# Substitutions in a nanobody modelled against an exopolysaccharide biosynthesis O-acetyltransferase

## The starting design

The starting design was a 116-residue nanobody (VHH) directed at an exopolysaccharide biosynthesis O-acetyltransferase from Bacteroidota, possibly a single domain of that protein. All structures and outcomes described here were computed, and none was measured.

Target sequence: MRKLLWNFLSKIYPLFLRKRYRMNIGKNVIISYKARLDKSINPSGIYIGDNTWILANSLILAHDHLRSLKLDTHIGSNCLIGVDSIIMPGITIGNHVVVGAGAIVTKNIKSNCIVAGNPAKVIKEGVKLNDKGQLINEII

Starting nanobody: EVQLVESGGGLVQAGGSLRLFCAASGFTISGDPMAWLRQAPGKRREWVALIDPDGDAVYADSVKDRFTISRDNAKNTVSLQMNSLKPEDTAIYFCARLSEDEDDLWGQGTQVTVSS

Residues were numbered sequentially along each chain, not by an antibody scheme. The nanobody lay against the target's N-terminal helical region. Its Pro33 (CDR1), Trp47 (framework), Leu50 and Val58 (CDR2), and Leu98 (CDR3) covered a hydrophobic surface formed by target Leu4, Leu5, Phe8, Ile12 and Phe16. CDR3 residues 100 to 104 made polar contacts with the target's first residues and its Ser32–Lys34 loop.

Each variant was compared with the parent sequence, meaning the best design up to that point. Substituted residues all belonged to the nanobody.

## Asp104Glu

Asp104Glu in CDR3 was predicted to be harmless but brought no clear gain, and the parent sequence was kept. Like aspartate, glutamate hydrogen-bonded to the backbone of target Lys3, Leu4 and Leu5, although a backbone hydrogen bond to target Met1 disappeared. Carboxylates suit the exposed amides at the start of a helix, which may explain why either length served.

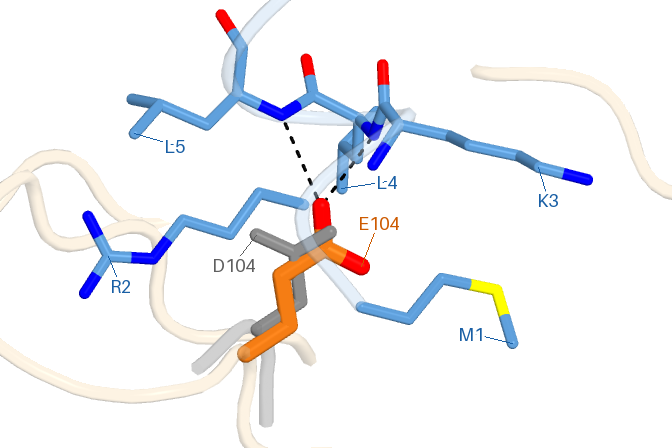
Asp104Glu beside target Met1 to Leu5, with the old side chain in gray, the new one in orange and target residues in blue. The close-ups each come from a single predicted structure, whose polar contacts are dashed; the description keeps to bonds found in a majority of the models.

## Pro33Gln and Ser99Tyr

Pro33Gln with Ser99Tyr was predicted to weaken binding greatly and was discarded. Pro33 had rested against target Phe8 and Tyr33, whereas Ser99 in CDR3 had only grazed the target. The variant could not be placed reliably, so its contacts were unknown. A polar amide among aromatic rings or crowding by the tyrosine could have been responsible.

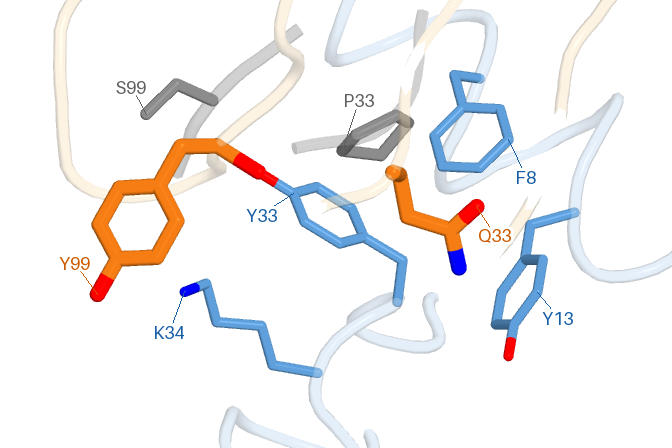
Pro33Gln and Ser99Tyr with target Phe8, Tyr13, Tyr33 and Lys34.

## Glu102Gly and Asp103Ser

The predicted effect of Glu102Gly with Asp103Ser was strongly negative, and neither was adopted. The backbone of Glu102 had hydrogen-bonded to target Arg2, and Asp103 had packed against target Met1 and bonded to its backbone. No dependable binding geometry emerged. Removing two acids near a positively charged segment, or loosening CDR3, may have contributed.

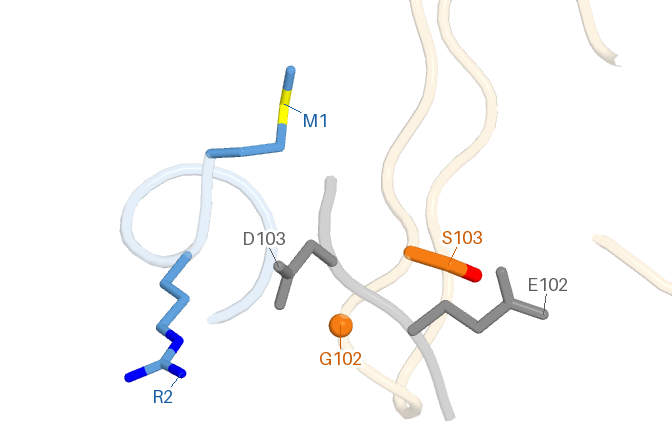
Glu102Gly and Asp103Ser near target Met1 and Arg2.

## Gly31Tyr and Asp104Asn

Combining Gly31Tyr with Asp104Asn was expected to reduce affinity, so the parent sequence stood. Gly31 in CDR1 had made only marginal contact with target Tyr33, while Asp104 had held the backbone at the start of the helix. The variant's position was uncertain, and the added bulk could not be separated from the lost charge.

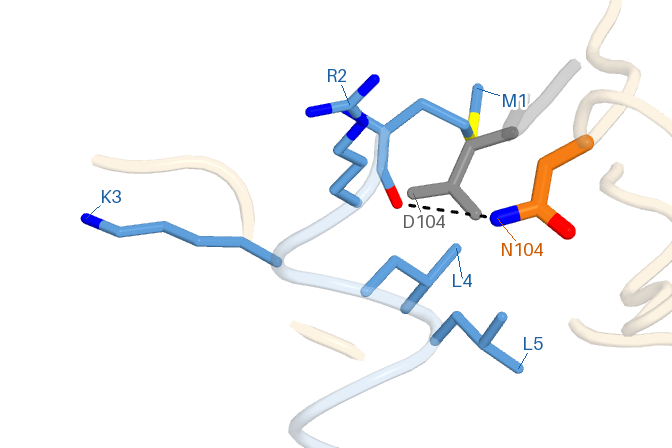
Asp104Asn alongside target Met1 to Leu5.

## Val58Ile and Glu102Gly

The variant carrying Val58Ile and Glu102Gly was predicted to bind more tightly and became the parent sequence. Valine had contacted target Phe16, and the larger isoleucine also reached target Ile12, a plausible source of the gain. Gly102 kept the backbone hydrogen bond to target Arg2, although nanobody Asp101 lost its own. Glycine was thus acceptable here, suggesting that the earlier setback involved Asp103Ser or the combined loss of two acids.

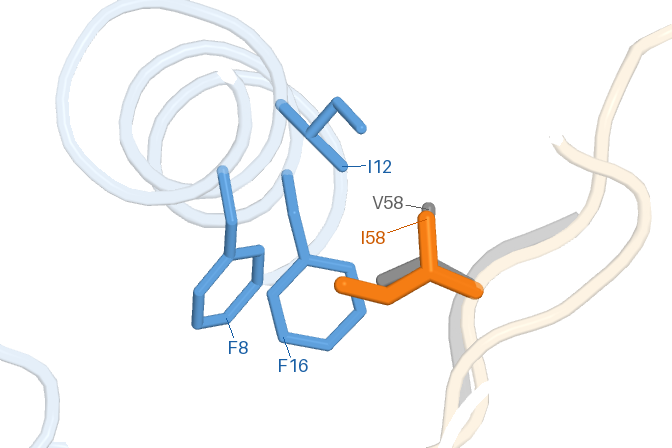
Val58Ile with target Phe8, Ile12 and Phe16.

## Asp52Met

Asp52Met in CDR2 was predicted to strengthen binding and was carried forward. Asp52 had formed a salt bridge with target Lys39 in the starting design, but scarcely reached it in the parent sequence. Methionine packed against target Phe8, Tyr13 and Tyr33, and nanobody Asp54 gained a salt bridge to that lysine. Nanobody Pro33 and Pro53 each gave up an aromatic contact. A flexible nonpolar chain probably suited these rings better than an underused carboxylate.

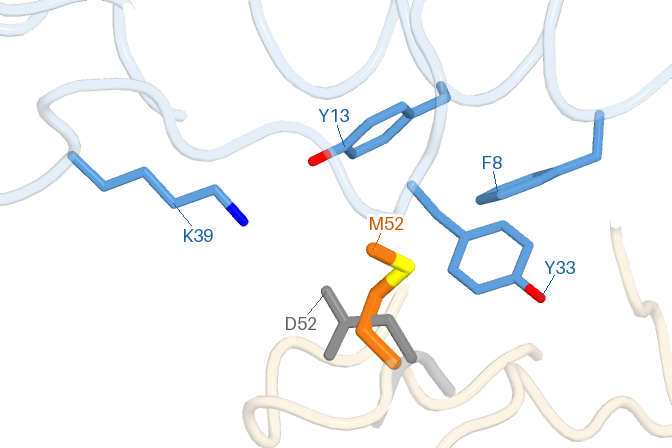
Asp52Met with target Phe8, Tyr13, Tyr33 and Lys39.

## Asp56Leu and Leu98Gln

Asp56Leu with Leu98Gln was predicted to be very harmful and was rejected. Asp56 in CDR2 had packed against target Phe16 and Tyr21, hydrogen-bonded to that tyrosine and paired with target Lys39. Leu98 had covered target Leu4, Leu5 and Phe8. The variant had no trustworthy placement. Leucine could not supply the polar bonds at position 56, and glutamine may have fitted poorly against the nonpolar helix.

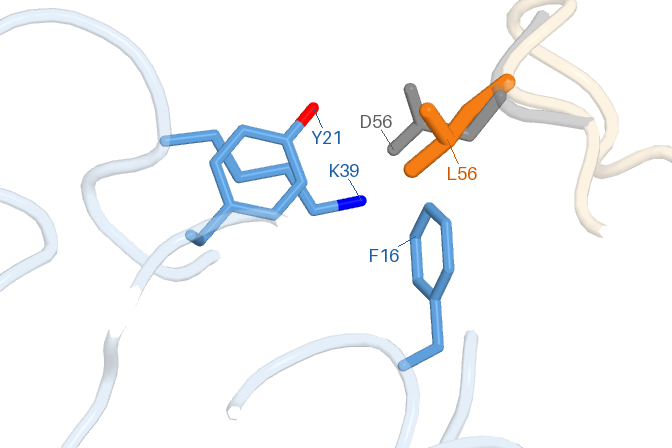
Asp56Leu with target Phe16, Tyr21 and Lys39, the variant laid onto the earlier design's pose.

## Leu50His and Ala96Thr

Leu50His with Ala96Thr left predicted affinity essentially unchanged, and the parent sequence was retained. His50 kept leucine's contact with target Phe8 and added target Ile12. Thr96 in CDR3 packed against target Leu4, which alanine had only brushed. The cost of burying more polar groups may have offset the extra contact.

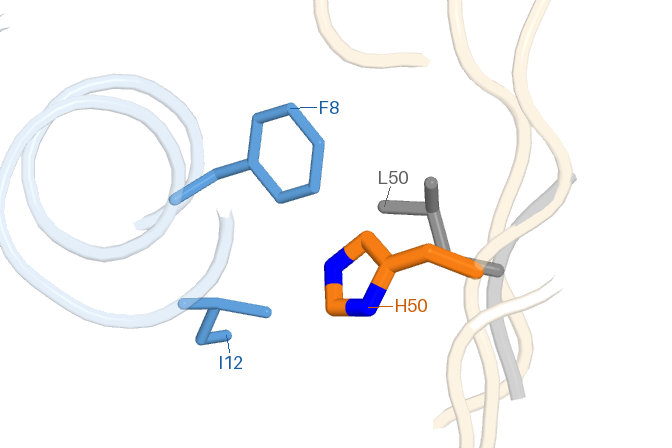
Leu50His beside target Phe8 and Ile12.

## Pro33Phe and Leu98Gly

Pro33Phe with Leu98Gly was expected to enhance affinity, and both entered the parent sequence. Proline had by then contacted only target Tyr33, whereas phenylalanine also reached target Leu5, Trp6 and Leu9. Gly98 gave up leucine's packing against the helix. Nanobody Met52 now met target Leu9 and Tyr13, and framework Leu37 switched from target Leu4 to Leu5. Removing the leucine may have made room for the ring, but neither substitution was tested alone.

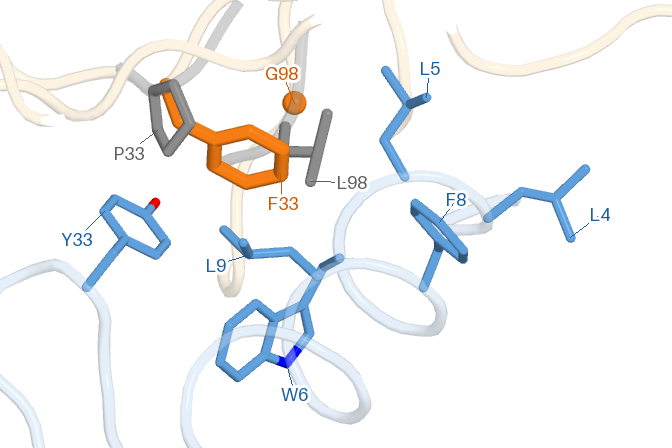
Pro33Phe and Leu98Gly with target Leu4, Leu5, Trp6, Phe8, Leu9 and Tyr33.

## Gly31Arg and Asp103Ile

With Gly31Arg and Asp103Ile, the nanobody was predicted to bind far more weakly, and the pair was dropped. Both original residues had been peripheral in the parent sequence. Arg31 only skirted target Lys34, a like charge, while Ile103 gained packing against target Met1 and Leu4. The nanobody shifted, and its Phe33 lost target Trp6 and Leu9. The new edge contacts apparently did not compensate for the disturbed central packing.

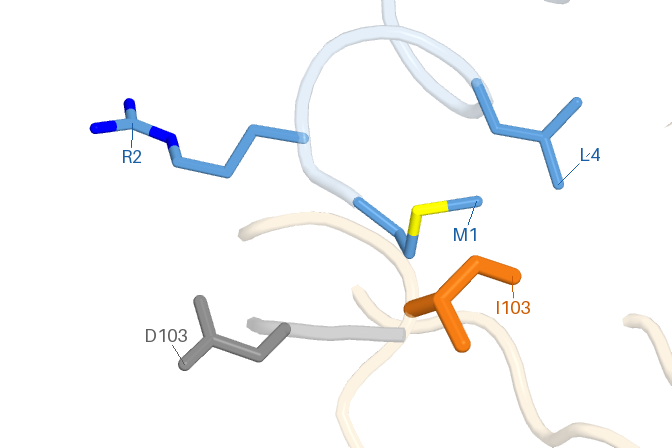
Asp103Ile near target Met1, Arg2 and Leu4.

## Pro53Ser and Asp56Ser

Pro53Ser with Asp56Ser in CDR2 had a large negative predicted effect and was not kept. Ser53 lost most of proline's contact with target Tyr33. Ser56 still touched target Phe16, but lacked the hydrogen bond to target Tyr21 and the salt bridge to target Lys39. Both variants replacing Asp56 had thus fared poorly, consistent with a useful carboxylate, although each carried a second substitution.

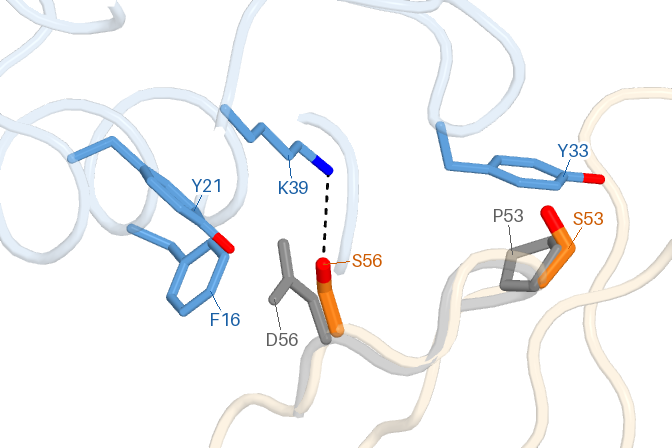
Pro53Ser and Asp56Ser with target Phe16, Tyr21, Tyr33 and Lys39.

## Met52Ala

Met52Ala alone was predicted to weaken binding sharply, so methionine stayed. It had packed against target Leu9 and Tyr13, whereas alanine made no persistent contact. Nanobody Phe33 also exchanged target Trp6 and Leu9 for Leu4 and Phe8. The long side chain therefore seemed both to fill space and to support the neighbouring packing.

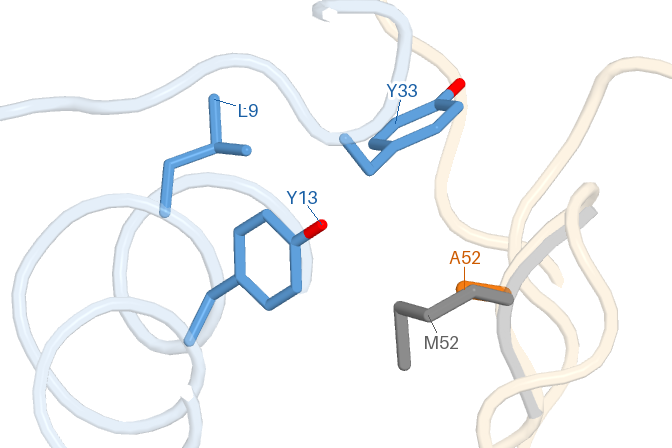
Met52Ala with target Leu9, Tyr13 and Tyr33.

## Phe33Met and Asp104Asn

Phe33Met together with Asp104Asn was expected to reduce affinity substantially, and the parent sequence remained. Met33 contacted target Phe8 and Tyr33 but missed Leu5, Trp6 and Leu9, which phenylalanine had covered. Asn104 bonded to the backbone of target Met1, abandoning aspartate's hydrogen bonds to target Arg2, Leu4 and Leu5. Either loss could have mattered.

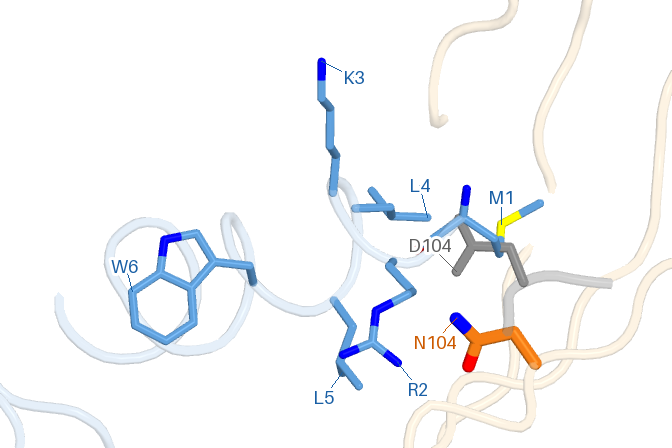
Asp104Asn beside target Met1 to Trp6.

## Ile58Leu and Asp104Asn

Ile58Leu paired with Asp104Asn was predicted to be highly harmful and was set aside. Leu58 preserved isoleucine's contacts with target Ile12 and Phe16. Asn104 again bonded to target Met1 instead of the start of the helix, and nanobody Glu100 lost a backbone hydrogen bond to target Lys3. These changes pointed to the missing carboxylate, though Asp104Asn was never isolated.

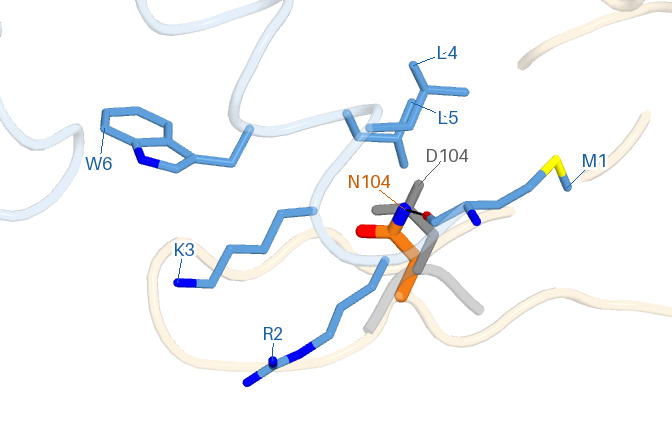
Asp104Asn with target residues Met1 through Trp6.

## Phe33Ile and Pro53Phe

The Phe33Ile and Pro53Phe variant was predicted to bind much more weakly and was not adopted. Like methionine, Ile33 contacted target Phe8 and Tyr33 but missed Leu5, Trp6 and Leu9. Phe53 met only target Tyr33, as proline had. The nanobody moved, and its Met52 lost target Leu9. Isoleucine probably lacked the ring's reach, although bulk at position 53 may also have contributed.

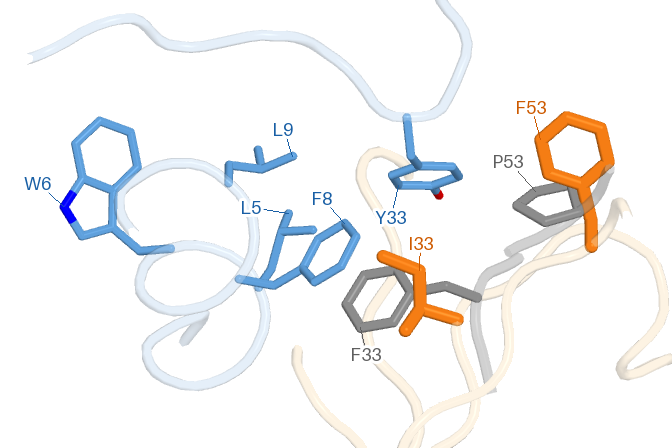
Phe33Ile and Pro53Phe with target Leu5, Trp6, Phe8, Leu9 and Tyr33.

## The resulting design

The best design carried Pro33Phe, Asp52Met, Val58Ile, Leu98Gly and Glu102Gly. It had a confidently modelled interface and was predicted to bind far more tightly than the starting design.

Final nanobody: EVQLVESGGGLVQAGGSLRLFCAASGFTISGDFMAWLRQAPGKRREWVALIMPDGDAIYADSVKDRFTISRDNAKNTVSLQMNSLKPEDTAIYFCARGSEDGDDLWGQGTQVTVSS

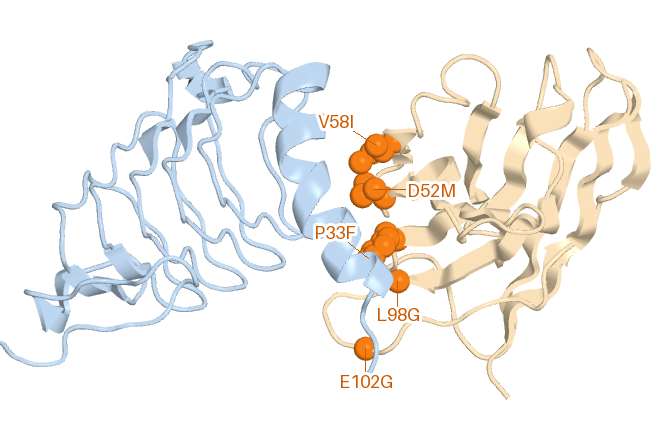
The whole final complex, with the target in pale blue, the nanobody in pale orange and side chains differing from the start as orange spheres.

## What the predictions favored

The predictions favored broad nonpolar coverage of the target's helical surface. An aromatic ring at nanobody position 33, paired with glycine at 98, spanned target Leu5, Trp6, Leu9 and Tyr33. A long hydrophobic chain at 52 met target Leu9 and Tyr13, the clearest preference from single substitutions. Isoleucine at 58 covered target Ile12 and Phe16, while nanobody Trp47 and Leu50 rested on target Phe8.

Around this core, the models favored carboxylates with specific partners: nanobody Asp104 at the start of the helix (where glutamate served in the starting design), Asp56 at target Tyr21 and Lys39, Asp54 at the same lysine, and Asp101 at target Lys34.

The changes to avoid were shrinking Met52 and, on evidence from paired substitutions only, replacing Phe33 with a nonaromatic residue, neutralizing positions 56, 103 or 104, enlarging Gly31 and replacing Pro53.